The target is a YkgJ family cysteine cluster protein from Streptosporangiaceae, or possibly one domain of it: MTETQQGGPSSDGPAPVSRWAAVADAELATLYARIPQVACQGLCGPVDCTDDIGMGPRERQRLRQAGVAMPTREQAKQRAAAQGQGPCPALEEGRCSAYEVRPAICRIYSATEGMACPHGCPVIDSRPLSRAEAFALVDAAAAAGTSRTATSAAAFQHQLDSDVGRVVVHWQTRDQQIRRDRSRHTPPAS

The starting design is an antibody Fv: VH: QVQLQQSGPGLVKPSQTLSLTCAISGDLLGYFFFRWNWIRQSPSRGLEWLGRIGYFLSWRNDYALSVKSRITINPDTSKNQFSLQLNSVTPEDTAVYYCARKISFKRSRFDIWGQGTLVTVSS VL: DIQMTQSPSSLSASVGDRVTITCRASQTGKYALAWYQQKPGKAPKLLIYADNKLFSGVPSRFSGSGSGTDFTLTISSLQPEDFATYYCQQVSYLYTFGQGTKVEIK

Predicted complex (target, then binder):
């Protein structure tokens, strides 16, 4: 079936990256810069990287454009139900073949407190992200290209700082409240 | 430290719905590296995985084929808990039910389990 | 569906014995295998994950080995607290457990 393009770019220029994709790529670059780098030692095997990896729509598109044979969600589910999980299609000799376009979730895994690389690959020249920070960044990556209020990289950075701060405070408050609610015999002293 | 605390009735009549909850402390239900699971154990069937829920972009459920037509697992982010509903139960559903956390991605493992809830299905 | 079959179903052993439990997958495949210890009235406790990795706080007398379809849990010198039931589990997608191996005092 011939593809039907809806809401695509103007037909009077070269076939460029769509406005959505251009905005998404700029936003991804900004948020990826906030993720600490990890000195990857190339030690991963099939049990370390599997084909069940969550990512945003632009991140998935970027992997396909880099030549990774990304299955559809339904194909992955059918394969897993029939044969179990397989290795990530980008895993080659212990490393990601599309390393430069890795989704946020792959970048933050070894760079988040409590989720250190199982092979001991260290975070370079930075502290690990808190789990709330990592959550906020992955959530932002999933929404890349949909910001209607950010008109520059600086504006997007400011909005991202605000959103991360809000998530951190919210998580801390909810965790304290949940701990109090589970004290069945005596409420916490405060 | 992460703890999973289960609650729910221990006696359910045949044909009714079994309903359990698992409350999470020390972790966030919607954190994308985690999968939250229900597993049951009976003398006749041993340990049996029932299903899981996890978040990335949206909530995703996966259910064991043996119970897929009868099971629902729901998140409650405001209470940081997740639930099990199993419809149309029979005495064969009598078991100890566990919730459990799986760390996903690299070297997947079930590392944290709830305390277990015995559910008896009888008249 | 991948089925996991443990051998033996039960065994009797003395403190200090070397104990070996096996687990076999019904199909050739790529598995992440875990081993659990369970005592009566308690939830299973993780011992070994990713085939051969020792979980935090588990004594070094426990070890896992194997690949493909055949996997082994070894207790190098059985201790009084090790009398329990042991389960293997494949942790790929449709998480299936072995039927269990009960280790009893001789």
């Amino acid at each position: 079936m011939t593809e039907t393009q809806q809401g695509g770019p103007s037909s009077d220029g070269p076939a460029p990256v769509s406005r959505w994709a251009a905005v998404a790529d700029a936003e991804l670059a900004t948020l990826y810069a906030r993720i600490p780098q990890v000195a990857c030692q190339g030690l991963c095997g099939p049990v370390d990287c599997t084909d069940d990896i969550g990512m945003g729509p632009r991140e998935r598109q970027r992997l396909r454009q880099a030549g990774v044979a990304m299955p559809t969600r339904e194909q992955a589910k059918q394969r897993a139900a029939a044969q179990g999980q397989g290795p990530c299609p980008a895993l080659e000799e212990g490393r990601c073949s599309a390393y430069e376009v890795r989704p946020a979730i792959c970048r933050i895994y070894s760079a988040t407190e409590g989720m250190a690389c199982p092979h001991g690959c260290p975070v370079i020249d930075s502290r690990p992200l808190s789990r709330a920070e990592a959550f906020a960044l992955v959530d932002a990556a999933a929404a890349a290209g949909t910001s209607r209020t950010a008109t520059s990289a600086a504006a997007f950075q400011h909005q991202l700082d605000s959103d991360v701060g809000r998530v951190v405070v919210h998580w801390q408050t909810r965790d304290q409240q949940i701990r109090r609610d589970r004290s069945r015999h005596t409420p916490p002293a405060s | 430290q992460v703890q999973l605390q289960q609650s729910g009735p221990g006696l359910v009549k045949p044909s009714q719905t079994l309903s359990l909850t698992c409350a999470i402390s020390g972790d966030l239900l919607g954190y994308f590296f985690f999968r939250w699971n229900w597993i049951r154990q009976s003398p006749s069937r041993g340990l049996e995985w029932l299903g899981r829920i996890g978040y990335f972009l949206s909530w995703r459920n996966d259910y064991a084929l043996s119970v897929k037509s009868r099971i629902t697992i729901n998140p409650d982010t405001s209470k940081n808990q997740f639930s099990l509903q199993l419809n149309s139960v029979t005495p064969e559903d009598t078991a100890v039910y566990y919730c459990a956390r799986k760390i996903s991605f690299k070297r997947s493992r079930f590392d944290i389990w709830g305390q277990g809830t015995l559910v008896t299905v009888s008249s | 569906d991948i089925q996991m079959t443990q051998s033996p179903s039960s065994l009797s052993a003395s403190v200090g014995d070397r104990v070996t439990i096996t687990c076999r997958a019904s199909q050739t495949g790529k598995y992440a295998l875990a081993w659990y210890q369970q005592k009566p009235g308690k939830a299973p406790k993780l011992l070994i994950y990713a085939d051969n990795k020792l979980f935090s706080g588990v004594p070094s007398r426990f070890s896992g080995s194997g690949s493909g379809t055949d996997f082994t849990l070894t207790i190098s010198s059985l201790q009084p607290e090790d009398f329990a039931t042991y389960y293997c589990q494949q942790v790929s997608y449709l998480y299936t457990f072995g039927q269990g191996t009960k280790v009893e005092i001789k």

Residues prefixed H: or L: belong to the heavy or light chain, each numbered sequentially, and unprefixed residues belong to the target. Nothing here has been assayed, so every structure and every effect on binding is a model's prediction.

The heavy chain makes most of the initial contacts. Aromatic residues of CDR-H1 and CDR-H2 cover a largely hydrophobic helical surface that includes Ile105, Ile108, Phe135 and Val138, while H:Asp27 pairs with Arg131. CDR-H3 reaches across Tyr109 to the loops carrying Asp48 and Pro118. The light chain rests L:Tyr93 on Ala80 and Ala81. Each round mutates the parent, meaning the best design so far.

## Round 1: heavy 107

H:Arg107→Asn is predicted to improve binding. The arginine, in CDR-H3, forms a salt bridge with Asp48 and hydrogen bonds with Val47 and His119, whereas asparagine keeps only the packing against Pro118. The binder shifts, however, and new salt bridges join H:Asp62 to Lys77 and H:Lys102 to Asp51, so the gain may come from the repositioning. This variant becomes the parent.

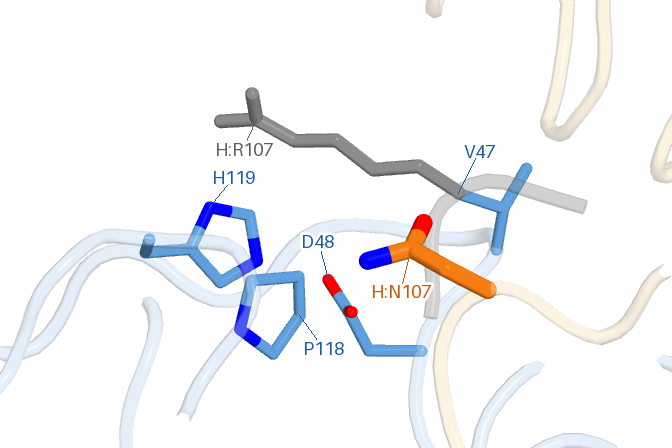
H:Arg107→Asn beside Val47, Asp48, Pro118 and His119, with the old side chain gray, the new one orange and target residues blue. Here and below, any dashes link polar atoms that lie close in one sampled model; the text follows the consensus of the predictions, so the two can differ.

## Round 2: heavy 32, light 31

The binder bearing H:Phe32→Leu and L:Tyr31→Lys is predicted to underperform the parent. In CDR-H1, leucine retains most of the phenylalanine's hydrophobic partners but misses Ala134. In CDR-L1, lysine gives up the tyrosine's packing on Gly84 and only grazes Qln83. The binder moves, and either mutation could be responsible.

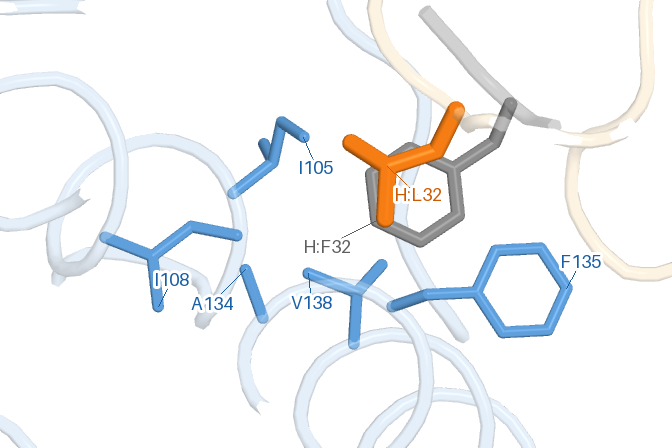
H:Phe32→Leu among Ile105, Ile108, Ala134, Phe135 and Val138.

## Round 3: heavy 105 and 106

Predicted affinity after H:Phe105→Trp and H:Lys106→Asn stands far below the parent's. Tryptophan keeps Ile53 and reaches Ile105, but loses Tyr109 and a backbone hydrogen bond to Asp51. Asparagine, shorter than lysine, loses Cys49, Pro118 and a backbone hydrogen bond to Tyr109. Together they appear to unseat CDR-H3.

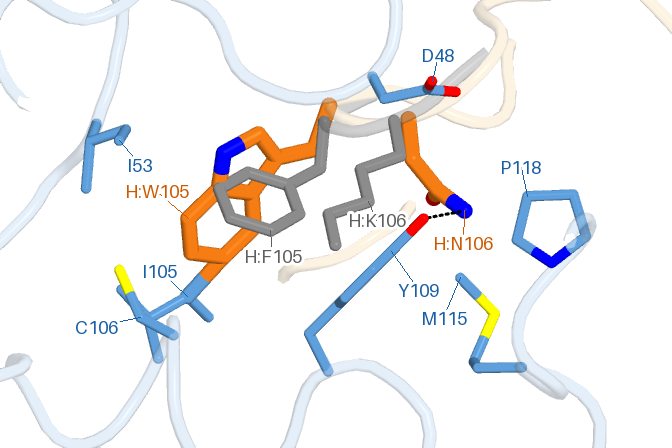
H:Phe105→Trp and H:Lys106→Asn near Asp48, Ile53, Ile105, Tyr109 and Pro118.

## Round 4: heavy 57

The H:Leu57→Met variant's modelled grip is about as tight as before. Both side chains pack against Ala142 from CDR-H2, as suits two nonpolar residues of similar size. A salt bridge to Asp48 appears elsewhere while one to Asp51 disappears, and the parent is retained.

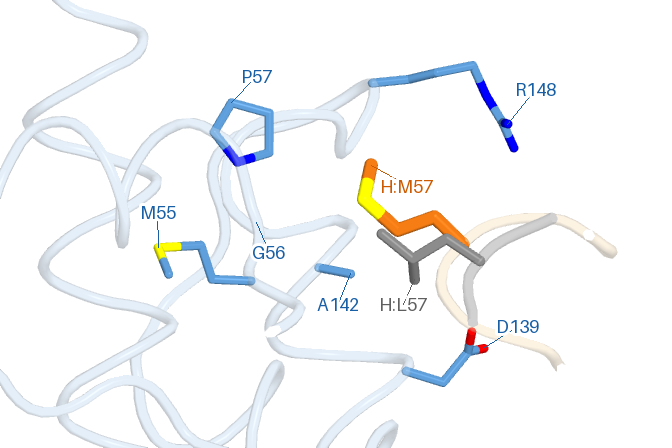
H:Leu57→Met near Met55, Asp139 and Ala142.

## Round 5: heavy 28, light 92

With H:Leu28→Tyr and L:Ser92→His, the complex is predicted to be looser than with the parent. The CDR-H1 leucine lies against Phe156, Gln159 and Leu160, which tyrosine abandons for Trp171. In CDR-L3, serine fits against Gly84 and Gln85, while histidine hardly reaches Gln85. The binder shifts, perhaps because one or both larger side chains fit poorly.

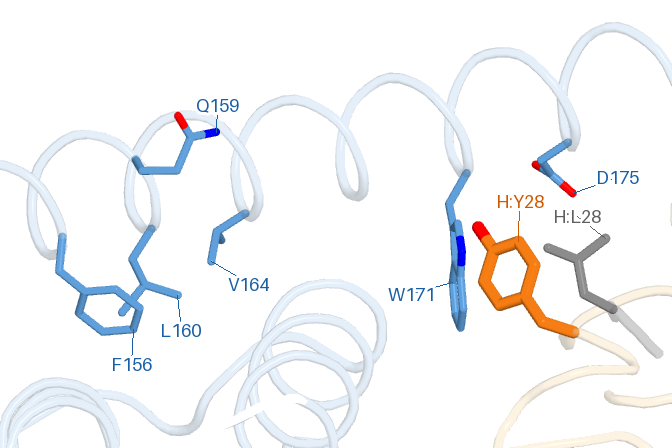
H:Leu28→Tyr with Phe156, Gln159, Leu160 and Trp171.

## Round 6: heavy 105

Were the binder to take on H:Phe105→Ile, the expected result would be little change in binding. Isoleucine preserves the contacts with Asp51, Ile53 and Tyr109, adding Ile105 and a main-chain hydrogen bond with Cys49. The additions bring no clear benefit and phenylalanine stays, but an aromatic ring seems dispensable here.

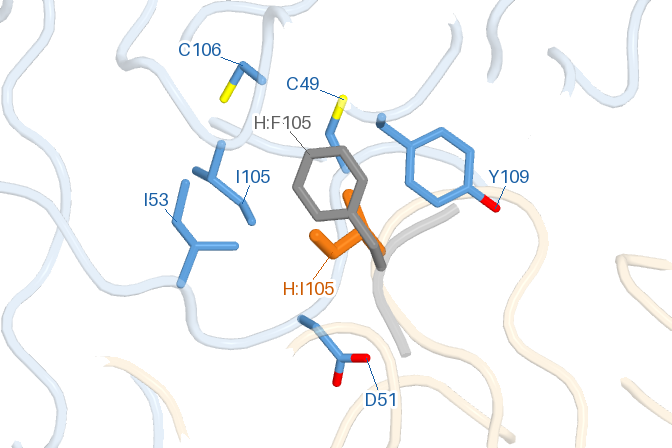
H:Phe105→Ile beside Cys49, Asp51, Ile53, Ile105 and Tyr109.

## Round 7: heavy 32

Binding after H:Phe32→Leu alone is computed to be essentially unchanged. Leucine holds Phe135 and Val138 but releases Ile105, Ile108 and Ala134, while new CDR-H2 contacts in the shifted complex may compensate. The parent stays. The loss in round 2 therefore points to L:Tyr31→Lys, alone or in combination.

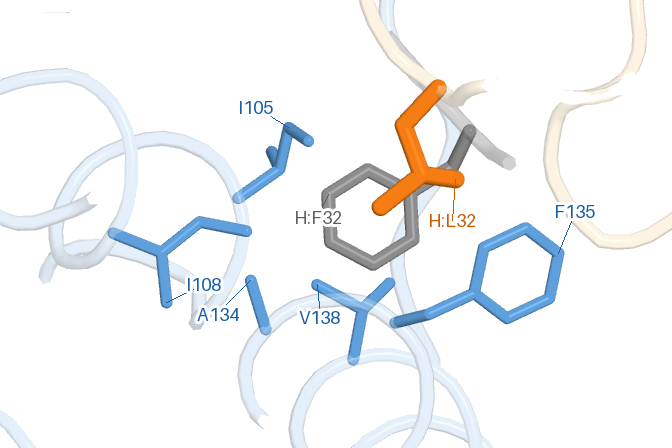
H:Phe32→Leu with Ile105, Ile108, Ala134, Phe135 and Val138.

## Round 8: heavy 106, light 92

The binder bearing H:Lys106→Pro and L:Ser92→Tyr is predicted to fall far short of the parent. Proline, which constrains the backbone and has no amide hydrogen, loses the hydrogen bond to Tyr109 and the packing on Cys49 and Pro118. Tyrosine trades serine's close fit for glancing contact with Gln85 and Gly86. Both positions have now featured in two losses, though neither has been changed alone.

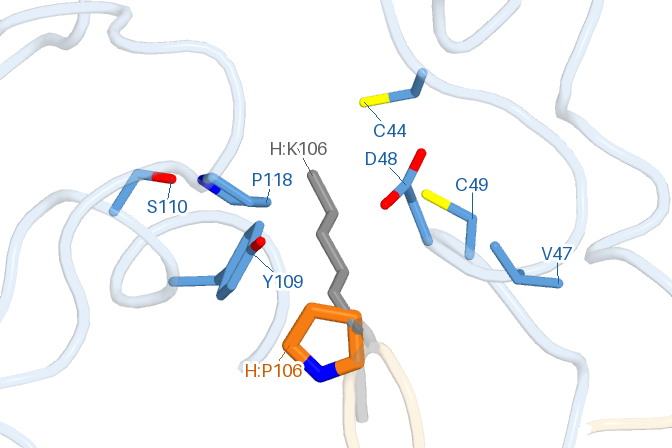
H:Lys106→Pro near Asp48, Cys49, Tyr109 and Pro118.

## Round 9: heavy 32 and 107

Affinity after H:Phe32→Tyr and H:Asn107→Phe is predicted to stand above the parent's. Tyrosine leaves Ile108 and Ala134 but stays on Phe135 and Val138 and hydrogen-bonds to Asp139, a natural partner for a hydroxyl. Where asparagine meets only Pro118, phenylalanine also packs against Cys44, Asp48, Tyr109 and His119, and its backbone bonds to that of Asp48. Either could explain the gain, and both enter the new parent.

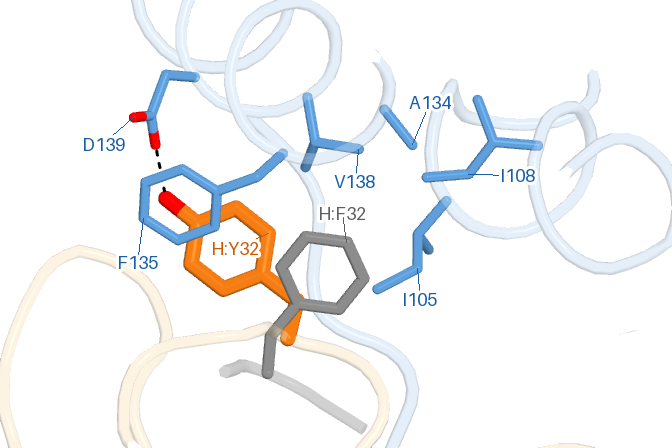
H:Phe32→Tyr beside Ile105, Phe135, Val138 and Asp139.

## Round 10: heavy 52, light 31

With H:Arg52→Tyr and L:Tyr31→His, the modelled grip is neither tighter nor looser. The CDR-H2 mutation removes a positive charge from near Arg73 but makes no lasting contact, and histidine merely brushes Val47 and Gly84. Relieved repulsion might offset lost packing, or both may matter little. Neither is kept.

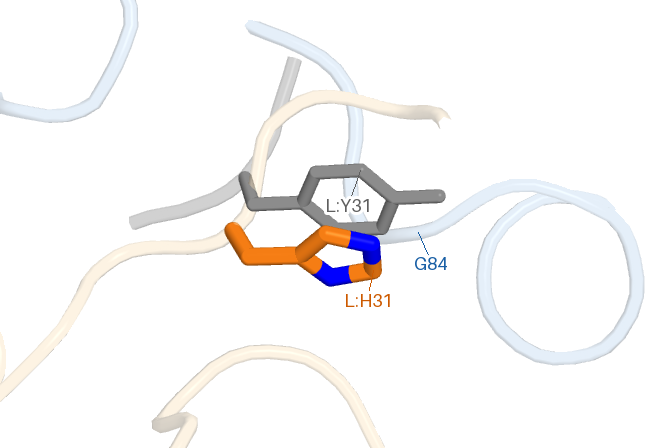
L:Tyr31→His next to Gly84.

## Round 11: heavy 105 and 107

The complex formed with H:Phe105→Asn and H:Phe107→Tyr is predicted to be much looser than the parent's. Asparagine keeps Tyr109 but loses Ile53, Ile105 and a backbone bond with Thr50, as might be expected of a small polar group on a hydrophobic patch. Tyrosine hydrogen-bonds to His119 but forfeits Cys44, Tyr109 and the backbone bond with Asp48. Their shares cannot be separated.

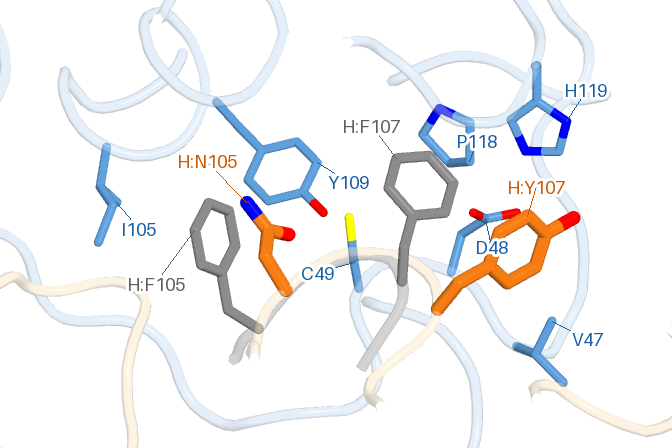
H:Phe105→Asn and H:Phe107→Tyr among Asp48, Ile105, Tyr109, Pro118 and His119.

## Round 12: heavy 27 and 34

Adopting H:Asp27→Trp and H:Phe34→Ile would bring a predicted loss of binding. Tryptophan cannot replace the aspartate's salt bridge with Arg131 and only skims Ile178. Isoleucine loses the phenylalanine's faint contact with Met115 and Arg131. The broken ion pair is a plausible cause, although H:Phe34 might also support CDR-H1.

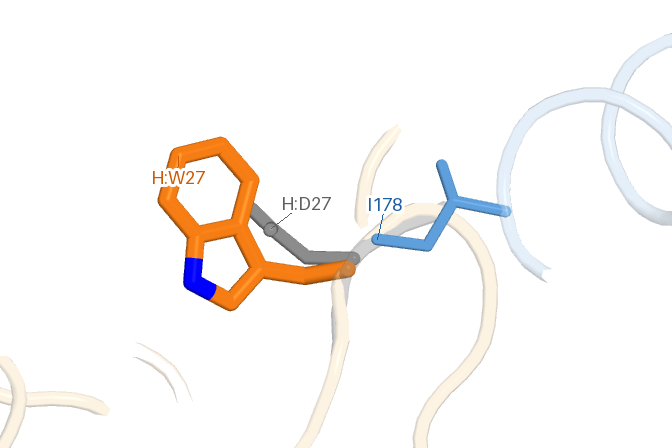
H:Asp27→Trp near Ile178, with the old binder overlaid on the new pose.

## Round 13: heavy 31 and 57

Predicted binding after H:Tyr31→His and H:Leu57→Phe is about the same. Histidine keeps Arg131 and Phe135 but loses Ala132 and the hydrogen bond to its backbone. Phenylalanine extends from Ala142 to Gly54, Met55 and Val138, yet neighbouring H:Phe56 loses the latter two, so packing seems largely redistributed. The parent is retained.

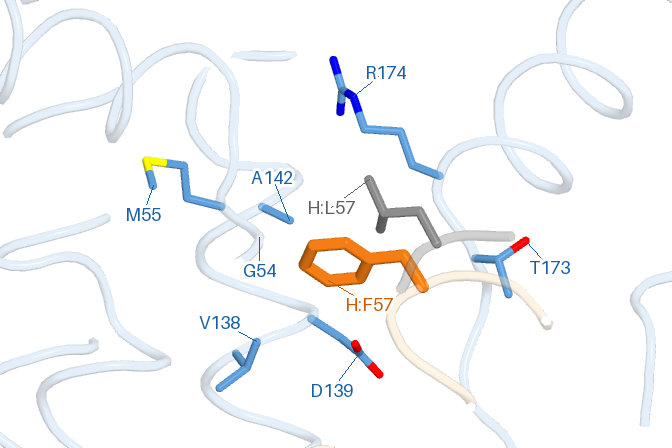
H:Leu57→Phe with Gly54, Met55, Val138 and Ala142.

## Round 14: heavy 30, light 30

The binder bearing H:Gly30→Ile and L:Lys30→Tyr is predicted to outperform the parent. Glycine scarcely meets Phe135, whereas isoleucine packs against both Phe135 and Trp171. In CDR-L1, lysine contacts only Val47; tyrosine adds Pro46, Gly86 and Pro87, with main-chain hydrogen bonds to Gln83 and Gln85. Prolines and glycine offer good surfaces for a flat ring. Both mutations plausibly help, and both are carried forward.

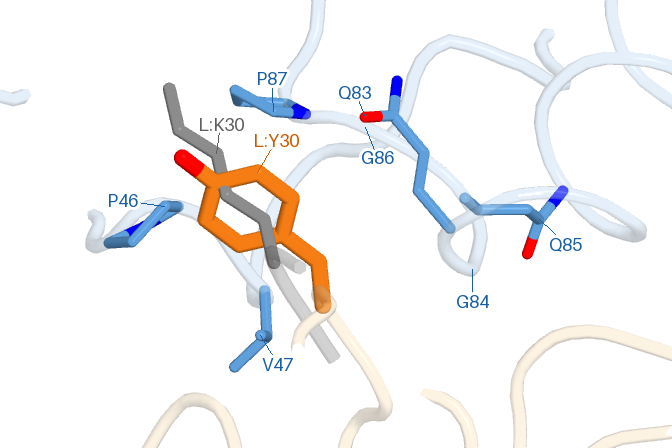
L:Lys30→Tyr among Pro46, Val47, Gln83, Gln85, Gly86 and Pro87.

## Round 15: heavy 107, light 27

Computed affinity after H:Phe107→Arg and L:Gln27→Tyr lies far below the parent's. Arginine restores its original links to Asp48 and His119 but lacks the ring's packing on Cys44 and Tyr109. In CDR-L1, tyrosine loses glutamine's hydrogen bond to the Ala82 backbone and finds no replacement. Both may contribute, but the result agrees with round 1 in suggesting that arginine suits this site poorly despite its salt bridge.

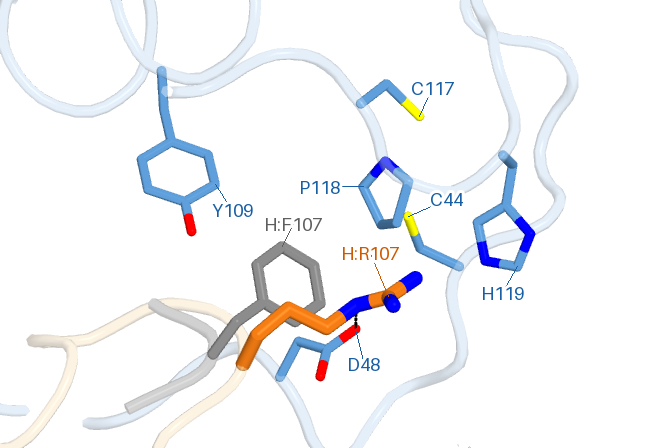
H:Phe107→Arg beside Cys44, Asp48, Tyr109, Pro118 and His119.

## Round 16: heavy 34 and 107

With H:Phe34→Leu and H:Phe107→Tyr, the modelled grip is looser than before. Leucine loses a marginal contact with Arg131. Tyrosine again gives up Cys44, Tyr109 and the backbone bond with Asp48, suggesting that its hydroxyl prevents the ring from seating as phenylalanine does. A cost from replacing H:Phe34 remains possible too.

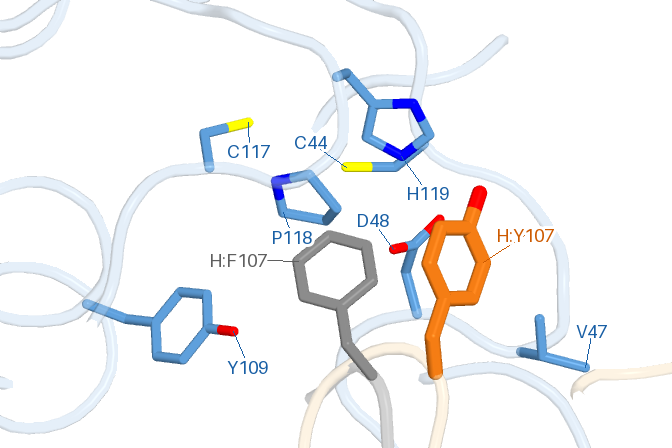
H:Phe107→Tyr near Cys44, Asp48, Tyr109, Pro118 and His119.

## Round 17: light 31

The complex formed with L:Tyr31→Trp is likely no different in predicted strength from the parent's. Both rings lie against Gln83 and Gly84, and the larger one finds no additional partner. Tyrosine stays.

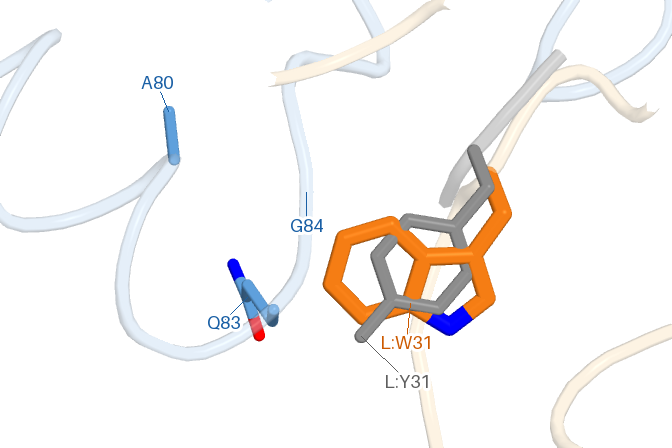
L:Tyr31→Trp beside Ala80, Gln83 and Gly84.

## What the target asks of a binder

The best design comes from round 14 and carries H:Gly30→Ile, H:Phe32→Tyr, H:Arg107→Phe and L:Lys30→Tyr. It is predicted to bind far better than the starting design, with a confidently modelled interface.

Its sequence is: VH: QVQLQQSGPGLVKPSQTLSLTCAISGDLLIYYFFRWNWIRQSPSRGLEWLGRIGYFLSWRNDYALSVKSRITINPDTSKNQFSLQLNSVTPEDTAVYYCARKISFKFSRFDIWGQGTLVTVSS VL: DIQMTQSPSSLSASVGDRVTITCRASQTGYYALAWYQQKPGKAPKLLIYADNKLFSGVPSRFSGSGSGTDFTLTISSLQPEDFATYYCQQVSYLYTFGQGTKVEIK

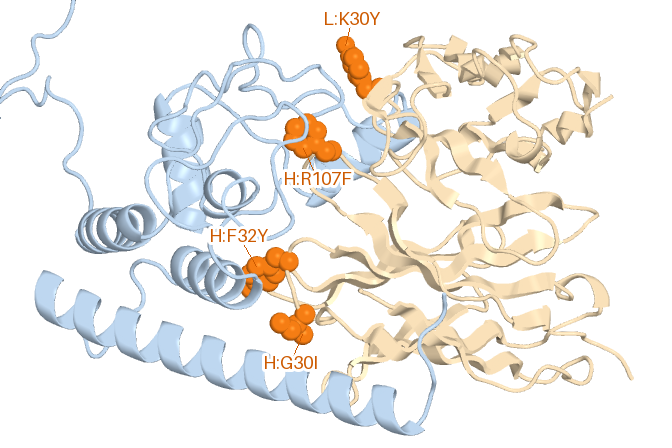
The final complex, with the target pale blue, the binder pale orange and side chains differing from the start as orange spheres.

On the helical surface around Phe135, the predictions favor broad nonpolar coverage from H:Ile30, H:Tyr31, H:Tyr32, H:Phe33 and H:Phe56. Polar partners complete it, with H:Asp27 facing Arg131 and H:Tyr32 bonding to Asp139. In CDR-H3 they favor phenylalanine or isoleucine at H:105, lysine along Tyr109 at H:106, and phenylalanine between Cys44, Tyr109 and Pro118 at H:107. In the light chain they favor tyrosine at L:30, spanning the Pro46 and Pro87 loops, a ring at L:31 and the small serine at L:92.

Extra bulk at H:57 or L:31 brings no predicted gain. The models argue against arginine at H:107 and, less directly, lysine at L:31. Other warnings rest on paired mutations: tyrosine at H:107, tryptophan or asparagine at H:105, large rings at L:92, and replacement of H:Asp27, H:Leu28, H:Phe34, H:Lys106 or L:Gln27. Overall, the predictions favor well-seated hydrophobic side chains that preserve backbone hydrogen bonds, and a nearby target charge is not by itself a reason to add its opposite.